Designing a nanobody against a bacterial zinc-ribbon protein

The target is a zinc-ribbon domain-containing protein from Eubacteriales, and the binder is a nanobody. The surface it covers is a mixed one: the target's first residues, the edge strand that follows them, a nearby loop and a single acidic residue further along the chain. Oily, aromatic and charged side chains sit close together there.

Target sequence: MAFTHKTARYKVIADSGGNRYSFFCDITGALLHTTDPIQAETQEQELETAWEDARKYFNRCHKCGKWVSNAMYNADVAECVECAPWEDPPRYCSHCGKEITSAEIFCPRCGKRLQYGGEGL

Starting nanobody sequence: QVQLQESGGGLVQAGGSLRLSCAASGNTSNIWNMGWYRQAPGKEREFVASILDTGNTYYADSVKGRFTISRDNAKNTVYLQMNSLKPEDTAVYYCAVYLLNERNPNRLDEYWGQGTQVTVSS

The predicted pose of the binder on its target:
Amino acid sequence: MAFTHKTARYKVIADSGGNRYSFFCDITGALLHTTDPIQAETQEQELETAWEDARKYFNRCHKCGKWVSNAMYNADVAECVECAPWEDPPRYCSHCGKEITSAEIFCPRCGKRLQYGGEGL
Amino acid sequence: QVQLQESGGGLVQAGGSLRLSCAASGNTSNIWNMGWYRQAPGKEREFVASILDTGNTYYADSVKGRFTISRDNAKNTVYLQMNSLKPEDTAVYYCAVYLLNERNPNRLDEYWGQGTQVTVSS
């Protein structure tokens, strides 16, 4: 069965009340959401229900179709940062939320590296 | 289907370095993500670092700048270079791999190693 972009990549966890589903950012591998136990007639229906619950934590890249976290999504063009790295300085630090008002390489509050468009890192 | 063997743990003084290795054997053709986790006594297992099939790496804030994850695709082995070790890094370190399921590549199959002890003394 071929890979699809209908959902983010996921694992299934057997639980006493039904299967739980964990969904991962397609480009970082970070776990973004695990559902409560789900009961449905088929595993396909289980997955559909699980994804409806999880989808709000993800953004779909309109170029490659991958589902990614907010931190890995360039909302200006609706693409993941692998397809469209940010071209300009970010407005806010993705780690601490500090507003970025000048061209900094590192966040002046928390010291984390800021993501810029076109950067090869 | 996949077995993971960690090695490289041990006792080291604070400020020292260790290099962990995790070799994957068995059916390893579809590895998507390999990573390291750690668990100190009385605490929950926590993420340390990961490396994806793209080569991209991600780190917990507590280890950024001190730890480096890398992989050798030919050997299906992931490494964790740990520098500037602190007593709070003391834990059992576990390797985990996520494979794309052969019948449904949207689904991940998760495998864990048995762990290797790292002890950092003052």

Residues are numbered sequentially along each chain. In the starting model, the nanobody's long CDR3 lies along the target's Met1 to Val12. Its residues Asn106 and Leu108 pair backbone to backbone with the target's Tyr10, while Glu110 forms a salt bridge with the target's Lys11. CDR1 and CDR2 cover the loop around the target's Asp26 to Gly29, and Asn56 reaches the target's Glu82.

No structure or outcome here was measured; each verdict on binding is a computed one, drawn from how a structure prediction model scored the interface. Each trial makes its edits on the best design so far.

1. Trial 1 makes two edits in CDR3, Asn104Leu and Glu110Gln. The pair is inferior by the score, so the starting design stays the best so far. Asn104 had rested on the target's Met1 and hydrogen-bonded to its Tyr10; Leu104 only grazes Tyr10 and Gln43. Gln110 still hydrogen-bonds to the target's Lys11, but the salt bridge is gone. Losing that pairing of opposite charges may be part of the cost. Nearby, Pro105 also gives up its contacts with the target's Ala2, Phe3 and Arg9.

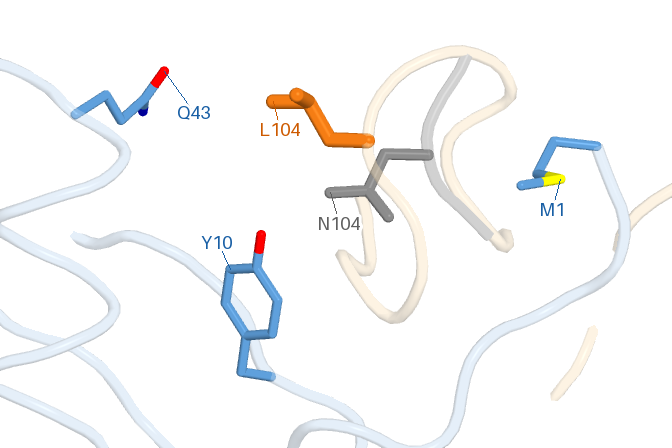
Asn104Leu beside the target's Met1, Tyr10 and Gln43, with the old side chain in gray, the new one in orange and the target's residues in blue. The close-ups each come from a single predicted structure, whose polar contacts are dashed; some don't hold up in repeat predictions, and the text doesn't count them.

2. Trial 2 stays in CDR3 with Arg107Tyr and Glu110Asp. By the score the result is far inferior, and the best design so far is unchanged. Arg107 had lain against the target's Tyr10 and Val12, next to the salt bridge from Glu110 to Lys11. With both edits in place the model settles on no reliable placement, so there are no new contacts to read. Asp keeps the negative charge but is shorter than Glu, which may leave it poorly placed to reach Lys11.

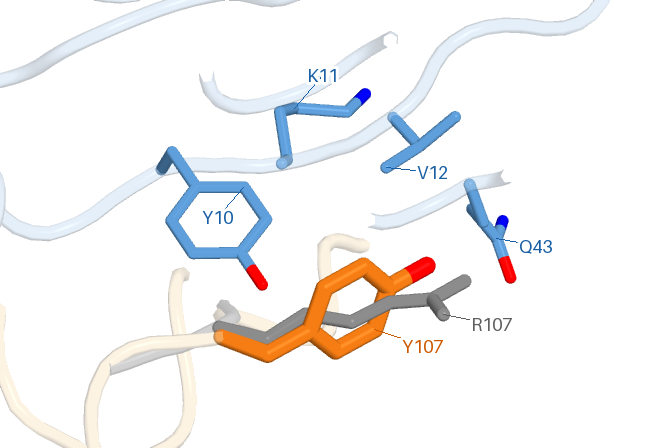
Arg107Tyr near the target's Tyr10, Lys11, Val12 and Gln43.

3. Trial 3 pairs Asn56Gly in CDR2 with Pro105Ile in CDR3. This too is far inferior by the score, and it is set aside. Asn56 had hydrogen-bonded to the target's Glu82. Pro105 had packed against Met1, Ala2 and Phe3, with its backbone hydrogen-bonded to the target's Arg9. The model finds no dependable pose for the variant. One likely factor is that glycine has no side chain with which to bond Glu82.

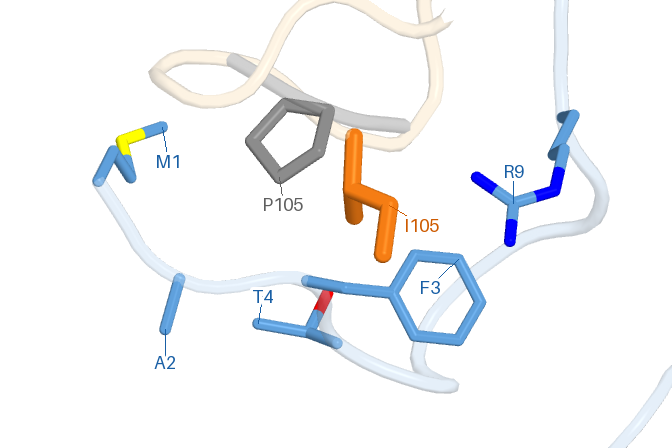
Pro105Ile laid onto the earlier design's pose, near the target's Met1, Ala2, Phe3, Thr4 and Arg9.

4. Trial 4 returns to CDR3 with Leu100Pro and Asn104Val. The pair is superior by the score and becomes the best design so far. The contacts do not plainly say why. Leu100 had packed on the target's Arg9, and Pro100 has no steady contact; Val104 merely brushes Tyr10, where Asn104 had a hydrogen bond. Pro105 loses contacts as well. In return, Asn33 bonds to the backbone of the target's Gly29, and Asn106 to Thr7. Proline restricts a backbone, so a steadier loop is one possible reason.

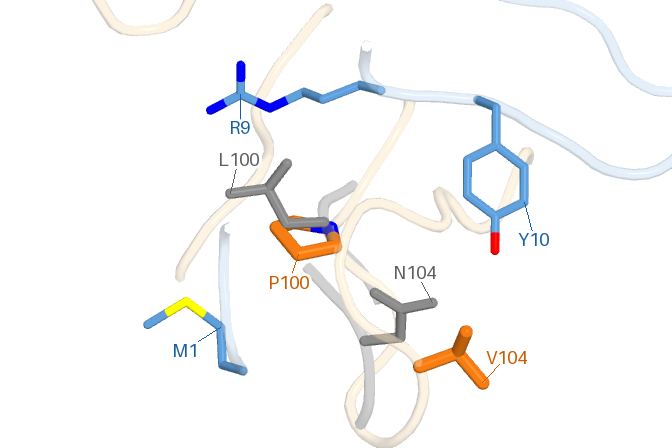
Asn104Val and Leu100Pro near the target's Met1, Arg9 and Tyr10.

5. Trial 5 combines Leu52His in CDR2 with Pro105Tyr in CDR3. It is far inferior by the score, and the trial 4 design stands. Leu52 had packed on the target's Ile27 and Thr28, but His52 just touches Ile27. Tyr105 makes only slight contact with His5 and Tyr10. The whole pose moves, and Asn56 loses its hydrogen bond to the backbone of Ile27. Swapping an oily side chain for a more polar ring may weaken the packing on Ile27, though Pro105Tyr could equally be to blame.

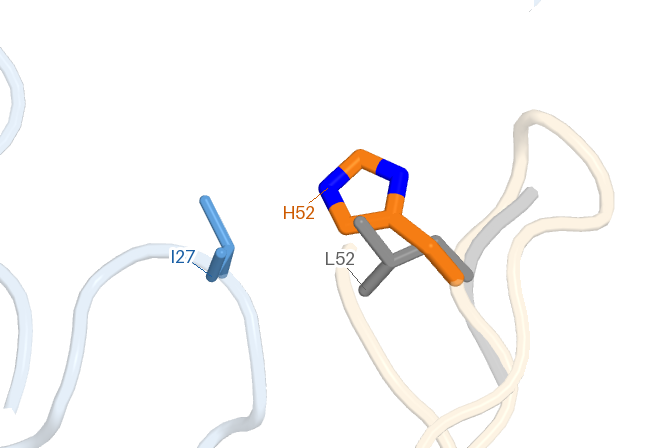
Leu52His near the target's Ile27, with the old binder laid onto the new pose.

6. Trial 6 edits CDR2 and CDR3 together: Leu52Asn and Arg107Gln. The result is superior by the score, and both edits are carried forward. Leu52 had packed on the target's Ile27 and Thr28; Asn52 instead hydrogen-bonds to the backbone of Ile27 and to Glu82. Gln107 keeps the packing on Tyr10 and Val12 that Arg107 had. The pose shifts, bringing Phe47 against the target's Leu121 and Asn56 against Glu82, while Trp32 leaves Phe24. Asn52's ability to hydrogen-bond probably helps, but the two edits were not separated.

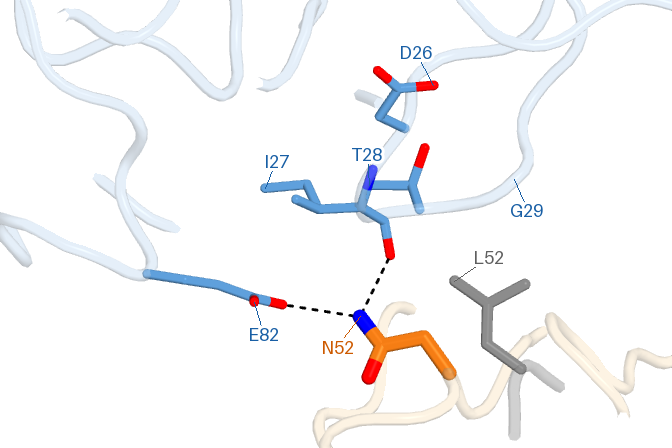
Leu52Asn near the target's Asp26, Ile27, Thr28, Gly29 and Glu82.

7. Trial 7 tries Trp32Arg in CDR1 and Tyr58Asn in CDR2. The variant is far inferior by the score and is dropped. Trp32 had covered the target's Arg9, Asp26 and Gly29. Tyr58 had packed on Ile27, Thr28, Met72 and Glu82, and also hydrogen-bonded to Glu82. The model no longer commits to a pose. Both edits remove a large aromatic side chain, and that loss of packing surface may be what hurts.

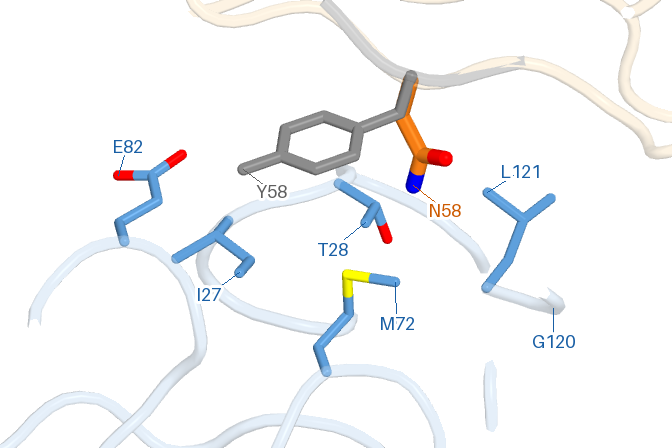
Tyr58Asn laid onto the earlier design's pose, near the target's Ile27, Thr28, Met72, Glu82, Gly120 and Leu121.

8. Trial 8 makes Tyr59His, at the end of CDR2, and Pro105Phe in CDR3. By the score it is far inferior, so the trial 6 design remains the best. Tyr59 had only a light touch on the target's Leu121, and His59 has none that lasts. Pro105 had packed on Met1, Ala2 and Phe3, with a backbone hydrogen bond to Arg9; Phe105 barely meets His5 and Tyr10. The pose shifts, and contacts with the target's tail at Gly118, Gly120 and Leu121 disappear. Phe lacks the ring that restrains proline's backbone, which may let this stretch drift.

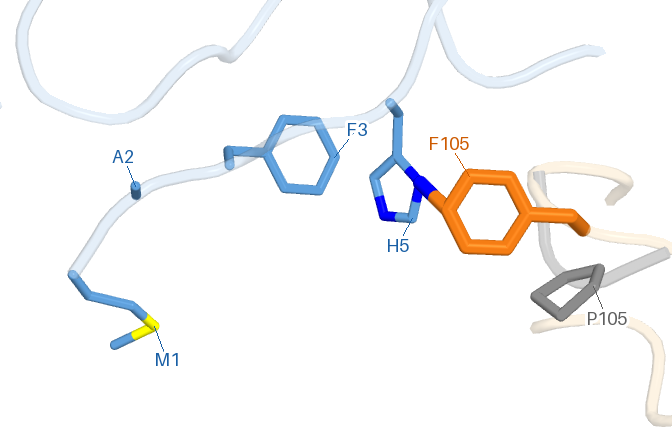
Pro105Phe near the target's Met1, Ala2, Phe3 and His5.

9. Trial 9 sets Asn56Lys in CDR2 beside Pro100Asn in CDR3. The outcome is far inferior by the score, and neither edit is kept. Lys56 still lies against the target's Glu82 but has lost Asn56's hydrogen bond to it, despite the opposite charges. Asn100 gains a hydrogen bond to Arg9, and Asn106 gains bonds to Thr4 and Thr7. Against that, Asn33, Phe47 and Asp61 lose their contacts with Thr28, Leu121 and Gly120. Removing proline may also free a loop that it had held in place.

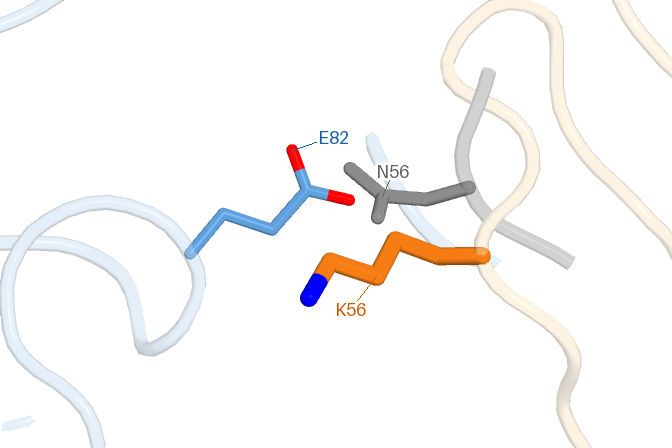
Asn56Lys near the target's Glu82.

10. Trial 10 puts back two of the starting residues, with Asn52Leu in CDR2 and Val104Asn in CDR3. This is far inferior by the score, and the best design so far keeps Asn52 and Val104. Leu52 packs on the target's Ile27, Thr28 and Gly29, but both of Asn52's hydrogen bonds are gone, as a leucine side chain cannot form them. Asn104 regains its bond to Tyr10. Phe47 comes away from Leu121, and Asn56 no longer packs on Glu82. The loss of polar contacts at position 52 is a reasonable suspect.

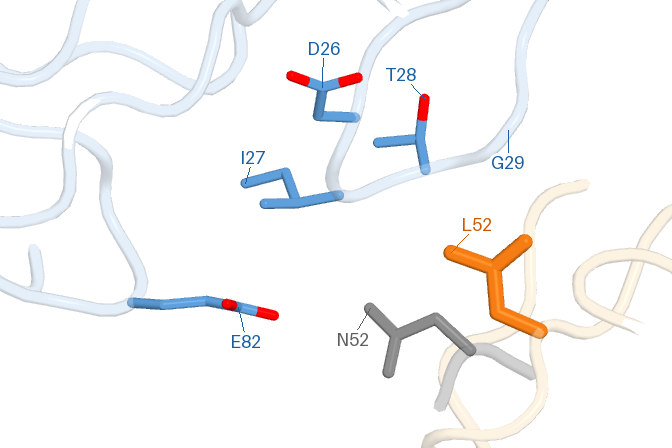
Asn52Leu near the target's Asp26, Ile27, Thr28, Gly29 and Glu82.

11. Trial 11 changes two neighbors in CDR3, Gln107Trp and Leu108Tyr. It proves far inferior by the score and is not adopted. Gln107 had packed on the target's Tyr10 and Val12. Leu108 had packed on Arg9 and Phe24 while its backbone paired with Tyr10. No trustworthy pose emerges for the variant. Two bulky aromatic rings in place of smaller side chains may simply crowd this stretch.

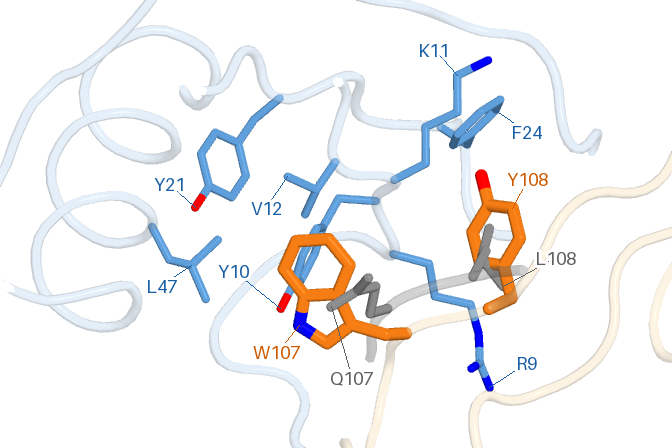
Gln107Trp and Leu108Tyr laid onto the earlier design's pose, near the target's Arg9, Tyr10, Lys11, Val12, Tyr21, Phe24 and Leu47.

12. Trial 12 joins Tyr58Glu in CDR2 to Arg103Gln in CDR3. The score places it far inferior, and the best design so far holds. Glu58 hydrogen-bonds to the target's Thr28 and Ser69 and packs on Thr28, Ala30 and Ala71, but it leaves Ile27, Met72 and Glu82. Gln103 loses the backbone pairing that Arg103 had with Met1. The pose shifts, and Asn52 and Asn56 lose contacts with Glu82 too. Glu58 and the target's Glu82 are both negative, so repulsion may contribute.

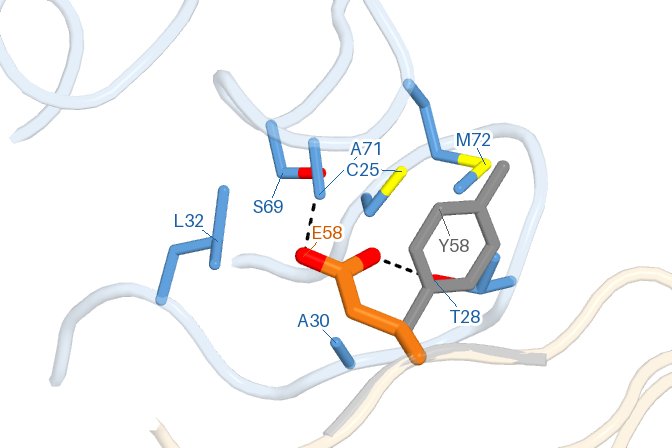
Tyr58Glu near the target's Cys25, Thr28, Ala30, Leu32, Ser69, Ala71 and Met72, with the old binder laid onto the new pose.

13. Trial 13 tests Tyr58Phe in CDR2 with Leu108Tyr in CDR3. The pair is far inferior by the score and goes no further. Phe58 keeps the aromatic ring of Tyr58 but not its hydroxyl, so it cannot hydrogen-bond to the target's Glu82, which may matter here. Leu108Tyr again alters the residue that packs on Arg9 and Phe24. The model gives no firm pose, so the two effects cannot be told apart.

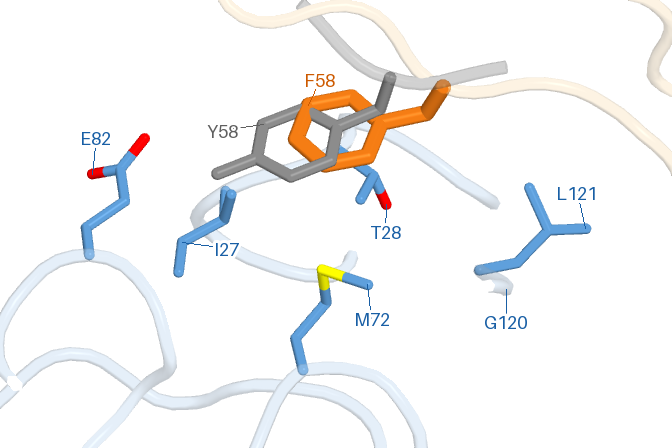
Tyr58Phe near the target's Ile27, Thr28, Met72, Glu82, Gly120 and Leu121.

14. Trial 14 makes Trp32Ala in CDR1 and Gln107Asp in CDR3. The variant is far inferior by the score, leaving the best design so far in place. Trp32 had covered the target's Arg9, Asp26 and Gly29, and Gln107 had packed on Tyr10 and Val12. The predicted pose is too uncertain to show what replaces them. Alanine is far smaller than tryptophan, so much of the cover over the loop is probably lost.

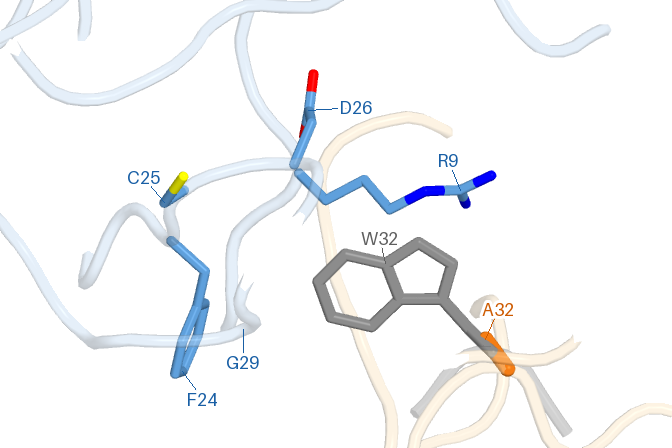
Trp32Ala laid onto the earlier design's pose, near the target's Arg9, Phe24, Cys25, Asp26 and Gly29.

15. Trial 15 combines Ser50Arg in CDR2 with Pro105Val in CDR3. It is far inferior by the score and is rejected. Ser50 had hydrogen-bonded to the backbone of the target's Thr28, and Pro105 had packed on Met1, Ala2 and Phe3. Once more the model reaches no confident placement. Arginine is much larger than serine and may not fit where Ser50 sits close to the target.

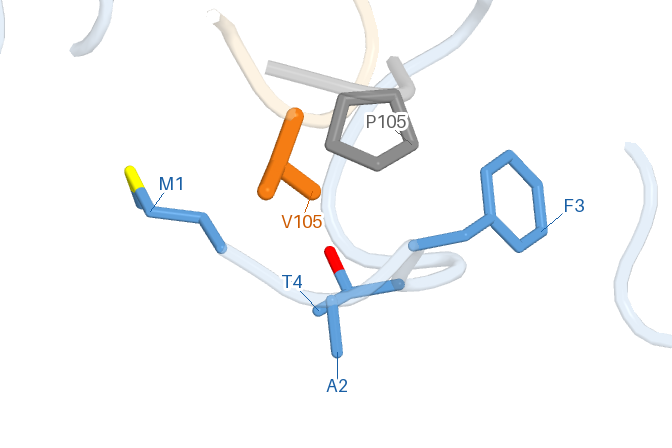
Pro105Val laid onto the earlier design's pose, near the target's Met1, Ala2, Phe3 and Thr4.

The best design overall is the one from trial 6. It differs from the start by Leu52Asn, Leu100Pro, Asn104Val and Arg107Gln, and it is far superior to the start by the score.

Final nanobody sequence: QVQLQESGGGLVQAGGSLRLSCAASGNTSNIWNMGWYRQAPGKEREFVASINDTGNTYYADSVKGRFTISRDNAKNTVYLQMNSLKPEDTAVYYCAVYLPNERVPNQLDEYWGQGTQVTVSS

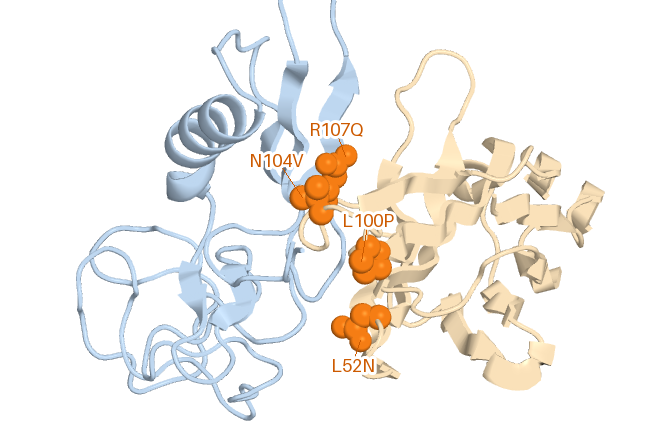
The whole final complex, with the target in pale blue, the binder in pale orange and the side chains that differ from the start as orange spheres.

What does this target want from a binder? Every trial changed two residues, so these lessons are what the predictions favor, not proof about any single position.

Over the target's loop from Asp26 to Gly29, they favor a large aromatic at position 32, where Trp outscored Arg and Ala. Position 58 seems to want both the ring and the hydroxyl of Tyr, since Asn, Glu and Phe all fell far behind. Around Ile27 and Glu82, small polar side chains do well: Asn at 52 and 56, and Ser at 50. Polarity alone may not be enough, as His52 was in a failing pair.

Along the target's first strand, Pro105 is best left alone; Ile, Tyr, Phe and Val each appeared in a far inferior design. Position 107 favors Gln, with Arg in the earlier designs, over Tyr, Trp or Asp. Leu108 should stay, and so should Glu110, whose charge answers the target's Lys11. Pro100 and Val104 arrived together, so their separate worth is unknown.

The things to avoid are bulky aromatics at 107 and 108, an acidic residue at 58 facing Glu82, and trades that give up a hydrogen bond to Glu82 for packing alone.